Researcher: The target is a putative bacterial pterin-4-alpha-carbinolamine dehydratase.

Target sequence: MAVLSEKEIKEKLKHLEGWQLKGNEIYKTYKHKTFKDAIAFVNTVSDLAEEANHHPDFLIQYNKVTLTLSTHSQGGVTDNDITLAKKIDKAK

Starting minibinder: MSDADFDAALRIVATARDDLPRPPRVTVILPGPEKAALRRWLARLFPPPRPEIATALGRRFRVDVRLVDDEPLRVTFVRVPADDDQ

A model of the two together, with the target as the first chain:
């Protein structure tokens, strides 16, 4: 799986709402009503990540969850990151 | 918030597959009254004096705690490899 160029990433992100490119990572913040709702979302994402064998970093700020995706073994964003981002959005 | 909610967040890191090239990182940042709840949970799982590498849920973690007056409490959990060959 090859690292995507910035142009390719931006083009693919047009089909995703709220995901942004920063350096060699993409990220999105999901806001929930409560901490319990945020944790439930994190558990859902964890299940998807296990299924995909590809995991985001989680930042949990009470009712906000920021997911950061990159393919660290390749040093950048790949199609694996984009595919997981799409699955997470569908599960939300 | 309860200890069960915080336990759930730690479990994500603990249950990730062992064969991942980079285990996931979980960071929790809580301000105000929620800071006290997070502090109590940390003290229960990792009582002072807290080691740099701690064991919980059958796994070893590097636990980075940042607590400064008037700032949110920040805790980051990174699972570390099995300890036999360190």
């Amino acid at each position: 799986m090859a690292v995507l160029s910035e142009k390719e990433i931006k083009e693919k992100l047009k089909h995703l709402e709220g995901w942004q490119l920063k350096g060699n990572e993409i990220y999105k913040t999901y806001k929930h009503k409560t901490f319990k709702d945020a944790i439930a979302f994190v558990n859902t994402v964890s299940d998807l990540a296990e299924e995909a064998n590809h995991h985001p970093d989680f930042l949990i700020q009470y009712n906000k969850v920021t997911l950061t995706l990159s393919t660290h073994s390749q040093g950048g964003v790949t199609d694996n990151d984009i595919t997981l981002a799409k699955k997470i959005d569908k599960a939300k | 918030m309860s200890d069960a909610d915080f336990d759930a967040a730690l479990r994500i890191v603990a249950t990730a597959r062992d064969d991942l090239p980079r285990p996931p990182r979980v960071t929790v940042i809580l301000p105000g009254p929620e800071k006290a709840a997070l502090r109590r949970w940390l003290a229960r799982l990792f009582p002072p004096p807290r080691p740099e590498i701690a064991t919980a849920l059958g796994r070893r973690f590097r636990v980075d705690v940042r607590l400064v007056d008037d700032e949110p409490l920040r805790v980051t959990f990174v699972r570390v490899p099995a300890d036999d060959d360190q």

Modeller: All the structures and binding effects here are predictions from computer-built interfaces, not measurements.

Researcher: The first mutant combines Ala9→Leu, in the binder's first helix, with Pro31→Asp, in a loop. How does it fare?

Modeller: It is a large predicted gain and becomes the working design. Ala9 only grazes the target's Ile39 and Ile60, whereas leucine rests against Ile39, plausibly filling a hydrophobic gap that a methyl group leaves open. Position 31 has no lasting contact as either residue, but replacing proline could alter the backbone, so the credit belongs to the pair.

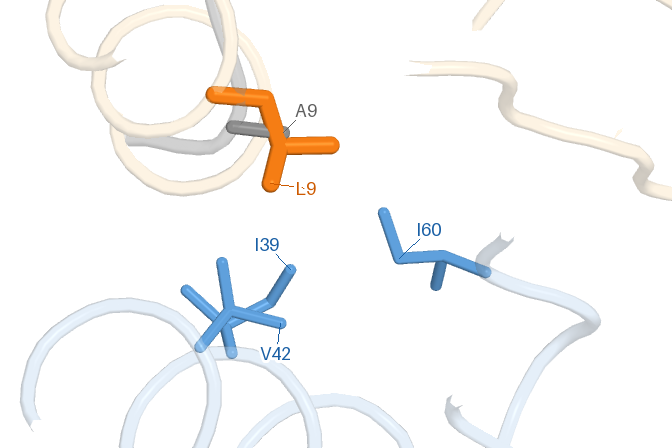
Ala9→Leu, with the old side chain in gray, the new one in orange and the target's Ile39, Val42 and Ile60 in blue. Here and below, any dashes link polar atoms that lie close in one sampled model; a bond that most other predictions lack is treated as absent in the text.

Researcher: What about Leu20→Asp, in the loop after that helix, with Arg25→Asn in the first strand?

Modeller: That mutant comes out behind in the prediction. Leu20 lies against the target's Asn53 and His55, and the shorter, charged aspartate holds neither. Asn25 keeps the arginine's contacts with target Asp57 and Phe58, including the backbone hydrogen bonds. This points toward position 20, though the mutations are not separated.

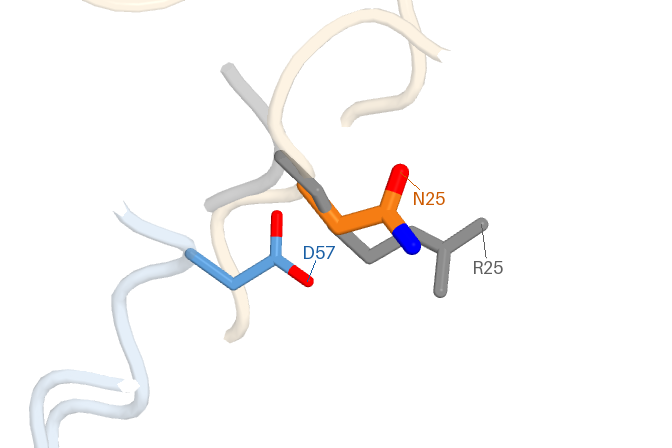
Arg25→Asn beside the target's Asp57.

Researcher: And Leu20→His together with Val26→Met, in the first strand?

Modeller: This is expected to be a stronger binder, and both mutations join the working design. Histidine keeps leucine's contacts and adds hydrogen bonds to the target's Asn53 and the backbone of its His54. A ring that can both pack and hydrogen-bond seems suited to this polar loop. Met26 sits against target Phe58 as valine does, and may also contribute.

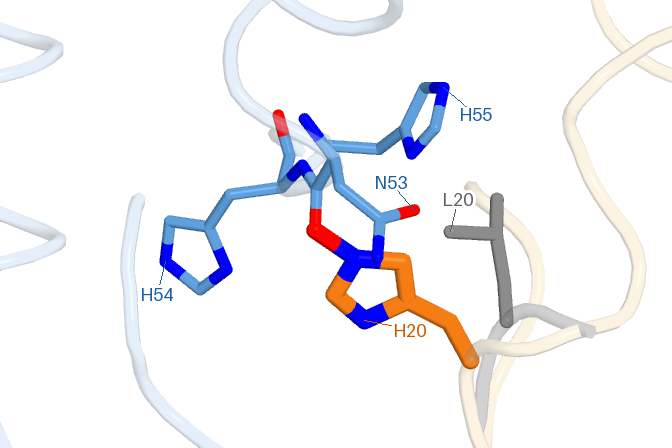
Leu20→His with the target's Asn53, His54 and His55.

Researcher: What happens with Leu9→Asp and His20→Asp?

Modeller: The predicted loss is large, and the binder cannot be placed reliably on the target. In the working design, Leu9 nestles among the target's Ile39, Val42 and Ile60, where burying a carboxylate would probably be costly. The mutant also gives up the ring that bonds to target Asn53 and His54.

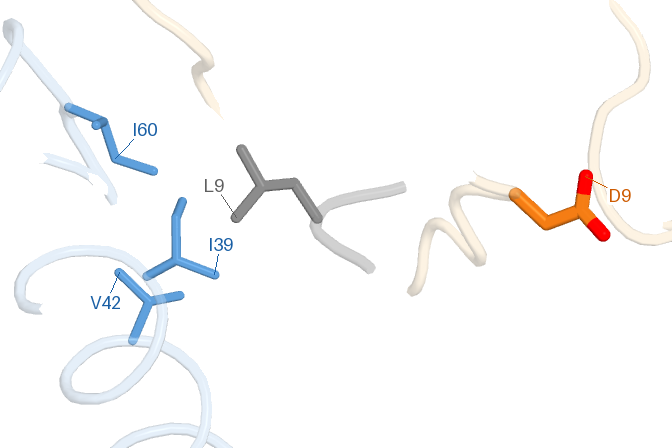
Leu9→Asp, laid onto the working design's pose, with the target's Ile39, Val42 and Ile60.

Researcher: Next is Asp5→Lys in the first helix, with Asp31→Val in the loop.

Modeller: The prediction is essentially unchanged, so neither is kept. Asp5 forms a salt bridge with the target's Lys36. Lysine loses it, but stays against target Phe35 and reaches Ile39, perhaps trading charge pairing for nonpolar contact. Position 31 still has no stable partner on the target.

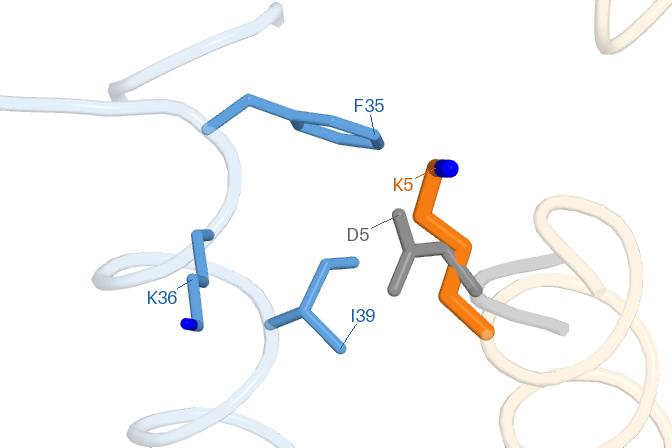
Asp5→Lys near the target's Phe35, Lys36 and Ile39.

Researcher: How do Arg25→Lys and Leu30→Tyr do, at opposite ends of the first strand?

Modeller: Together they are far inferior by the score. Lys25 retains the contacts with the target's Asp57 and Phe58, and Tyr30 touches target Phe35 as well as Tyr62, which leucine already meets. The binder's Leu9 slips away from target Val42, but these small shifts do not explain so large a drop.

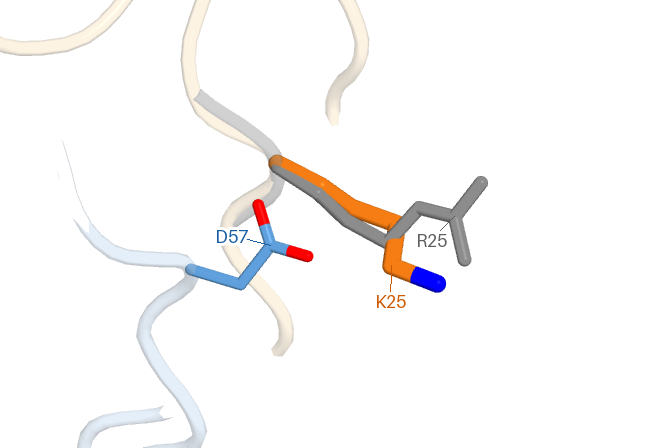
Arg25→Lys next to the target's Asp57.

Researcher: Suppose Arg25→Lys comes with the loop mutation Asp19→Ile instead.

Modeller: That is expected to be a much weaker binder, and no dependable bound arrangement emerges. In the working design, Asp19 only brushes the target's Asn53, so isoleucine might leave a greasy group exposed or reshape the loop. Lys25 is suspect because both of these mutants carry it, but neither tests it alone.

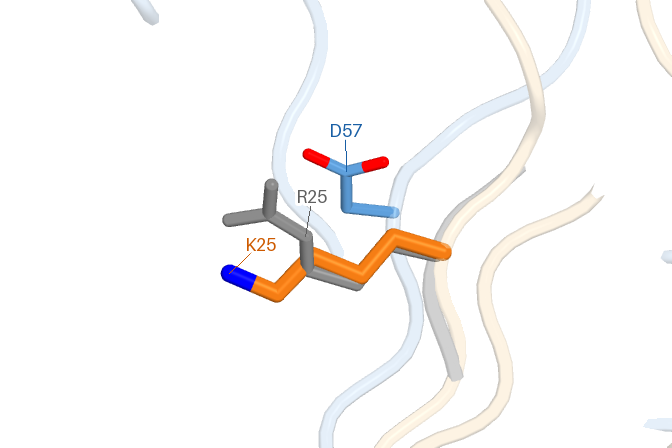
Arg25→Lys, shown with Asp57 of the target.

Researcher: What does Val28→Met do by itself, in the first strand?

Modeller: It gives a predicted loss. Valine scarcely reaches the target's Ile60, while methionine settles against it, so added contact is not enough. One possible reason is that valine, branched close to the backbone, favors the strand shape more than flexible methionine does.

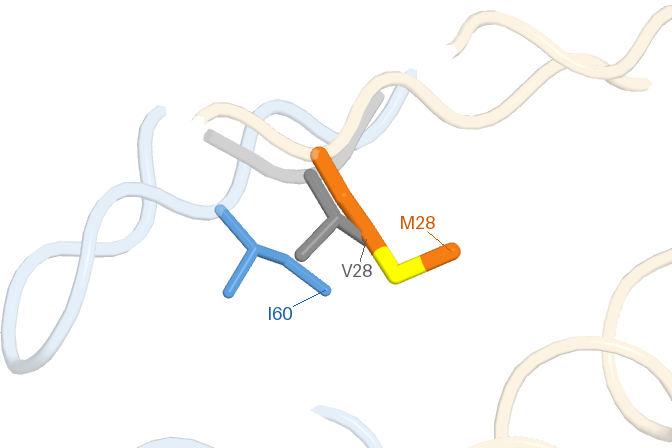
Val28→Met beside the target's Ile60.

Researcher: And next door, Thr27→Met?

Modeller: It also falls behind in the prediction. Both residues form backbone hydrogen bonds with the target's Phe58 and Ile60 and lean on its Leu59, so the contacts show no cause. This position pairs the binder's strand with the target's, and threonine's beta-branching may help keep it extended.

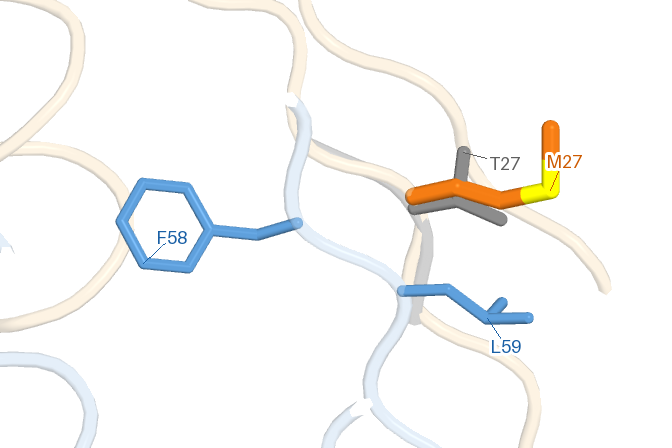
Thr27→Met with the target's Phe58 and Leu59.

Researcher: How about Pro21→Leu and Pro24→Asp, in the loop leading into that strand?

Modeller: The mutant is far inferior by the score, and its position on the target is uncertain. In the working design, Pro24 rests on the target's His55 and Pro21 skims its Ser73. Removing both prolines may loosen the loop, and Asp24 could bring a negative charge near target Asp57.

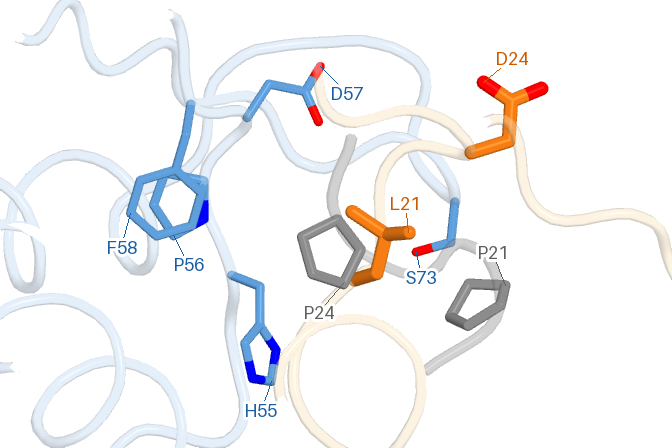
Pro21→Leu and Pro24→Asp, laid onto the working design's pose, with the target's His55, Pro56, Asp57, Phe58 and Ser73.

Researcher: Back in the first helix, what comes of Asp5→Tyr?

Modeller: It comes out about level in the prediction, and Asp5 stays. Tyrosine lies along the target's Phe35, Lys36 and Ile39 but cannot form the salt bridge. Elsewhere, the binder's Arg22 loses its hydrogen bond to target His72. As with lysine here, wider packing may offset what is lost.

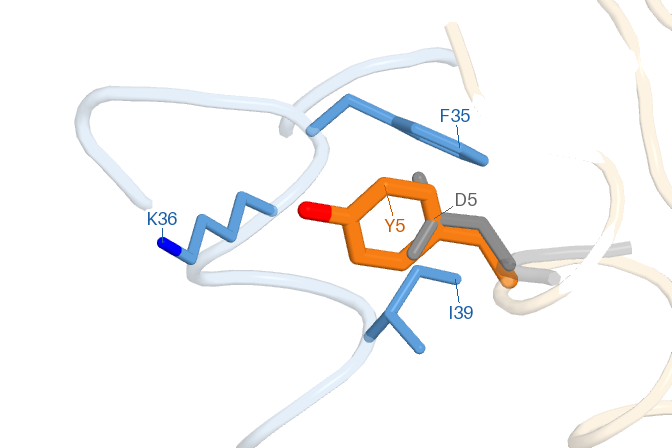
Asp5→Tyr among the target's Phe35, Lys36 and Ile39.

Researcher: What about reversing a loop charge with Arg22→Glu?

Modeller: A weaker binder is expected. Arginine forms a salt bridge with the target's Asp57 and a hydrogen bond to its His72. Glutamate still touches His72 and bonds to its backbone, but the bridge is gone, and the binder's Pro24 leaves target His55. The acidic Asp57 probably favors a positive partner.

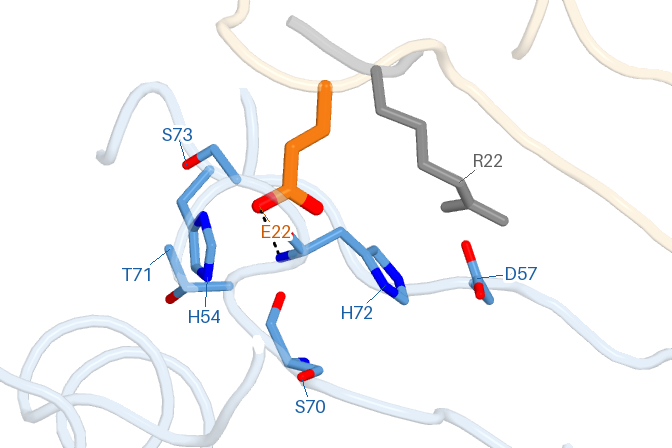
Arg22→Glu with the target's His54, Asp57, His72 and nearby residues.

Researcher: Now take Ile12→Ala, in the first helix, with His20→Asp.

Modeller: There is no clear predicted change, and the working design stands. Ile12 contacts the target's Val42, Asn43 and Ser46, while alanine here only just reaches Val42 and Ser46. Asp20 loses the histidine's hydrogen bonds, and the binder's Arg17 shifts from target Glu50 to Asn53. Either those contacts matter little or the mutations offset each other.

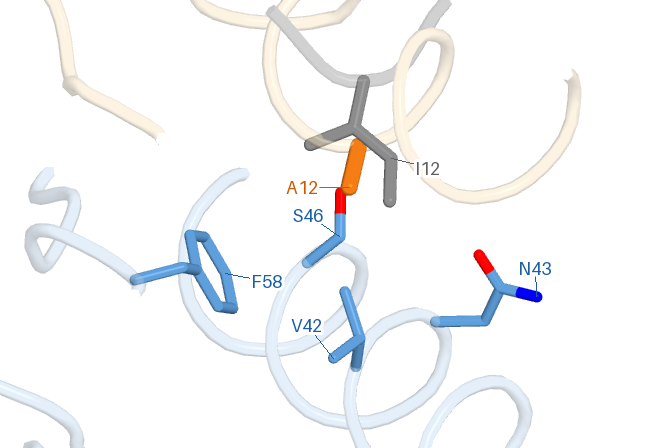
Ile12→Ala with the target's Val42, Asn43, Ser46 and Phe58.

Researcher: What does Met1→Tyr do at the binder's N-terminus?

Modeller: It is inferior by the score. Tyrosine meets the target's Phe35 just as methionine does, gaining no new partner. Farther off, the binder's Arg17 loses contacts with target Glu50, and its Pro24 with target His55. The rigid ring may shift how the binder sits.

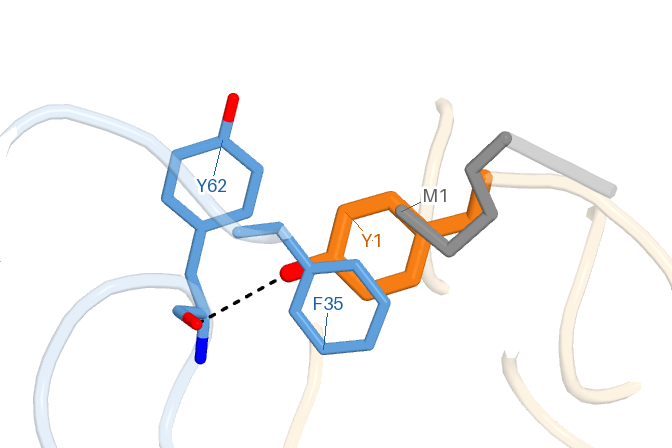
Met1→Tyr near the target's Phe35 and Tyr62.

Researcher: And Met1→Trp combined with Thr27→Leu?

Modeller: That pair comes out far behind in the prediction. Tryptophan extends beyond the target's Phe35 to Ile39 and Ile60, and Leu27 preserves the strand's contacts, so the contacts do not account for it. An aromatic residue at position 1 and the loss of beta-branching at 27 each echo an earlier setback, and either could be responsible.

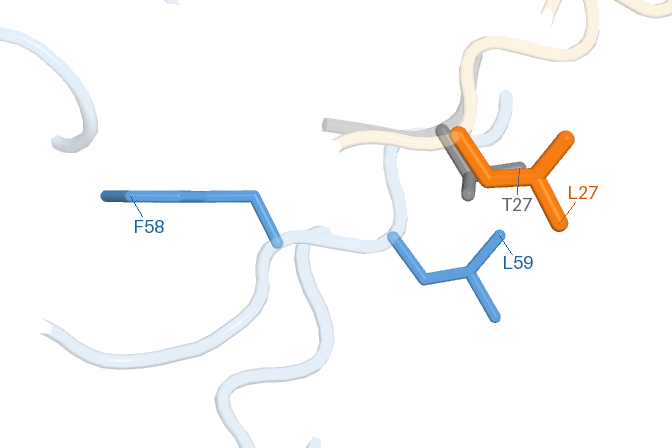
Thr27→Leu beside the target's Phe58 and Leu59.

Researcher: What follows from Ala16→Thr, just past the first helix, and Val28→Ser in the strand?

Modeller: A large predicted loss follows, with no trustworthy model of the complex. Ala16 sits against the target's His55 in the working design, and threonine may crowd that spot. Serine, like methionine, lacks valine's branching and might support the strand less well near target Ile60. Their shares cannot be told apart.

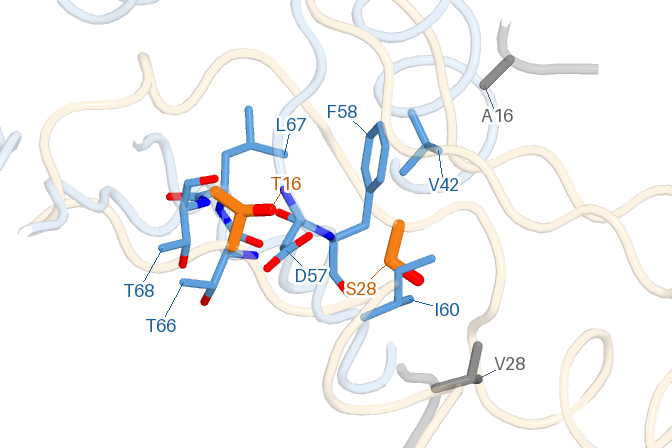
Ala16→Thr and Val28→Ser, laid onto the working design's pose, with target residues including Val42, Asp57, Phe58 and Ile60.

Researcher: How does Ile12→Ala fare alone?

Modeller: It is superior by the score and enters the working design. Ala12 keeps contact with the target's Val42 and Asn43, and its backbone hydrogen-bonds to Ser46. The binder's Ala8 gains a backbone hydrogen bond to target Asn43, and its Leu9 reaches target Phe35, suggesting that a smaller side chain lets the helices approach. Since the same mutation only breaks even alongside His20→Asp, that aspartate appears to cancel the benefit.

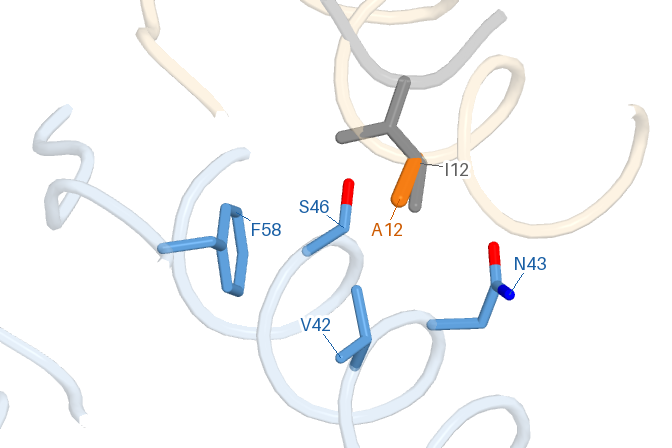
Ile12→Ala, shown with Val42, Asn43, Ser46 and Phe58 of the target.

Researcher: Which design ranks highest overall?

Modeller: The one carrying Ala9→Leu, Ile12→Ala, Leu20→His, Val26→Met and Pro31→Asp. It is expected to be a much stronger binder than the start, and its interface is modelled with confidence.

Its sequence is: MSDADFDALLRAVATARDDHPRPPRMTVILDGPEKAALRRWLARLFPPPRPEIATALGRRFRVDVRLVDDEPLRVTFVRVPADDDQ

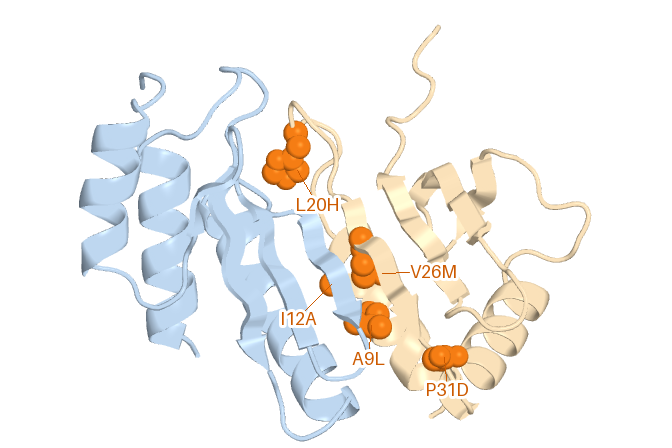
The whole final complex, with the target in pale blue, the binder in pale orange and the side chains that differ from the start as orange spheres.

Researcher: What does this target want from a binder?

Modeller: Along the binder's first helix, the predictions favor a hydrophobic residue such as leucine at position 9, facing the target's Phe35, Ile39, Val42 and Ile60, and a small one at 12, against the target's helix. Position 5 is more tolerant, apparently accepting either a salt bridge or extra packing.

In the following loop, they favor histidine at 20, hydrogen-bonding around target Asn53 and His55, and a positive arginine at 22 for target Asp57. The binder's strand pairs through the backbone of residues 25, 27 and 29 with target Phe58 and Ile60. It does best with a nonpolar side chain at 26 and the beta-branched Thr27 and Val28.

The predictions argue against acidic residues at 20 and 22, methionine at 27 or 28, and tyrosine at 1. Aspartate at 9, lysine at 25 and replacing the prolines at 21 and 24 also look risky, though that evidence comes only from paired mutations. Bulk for its own sake is not favored, since a larger side chain can touch more of this target and still rank lower.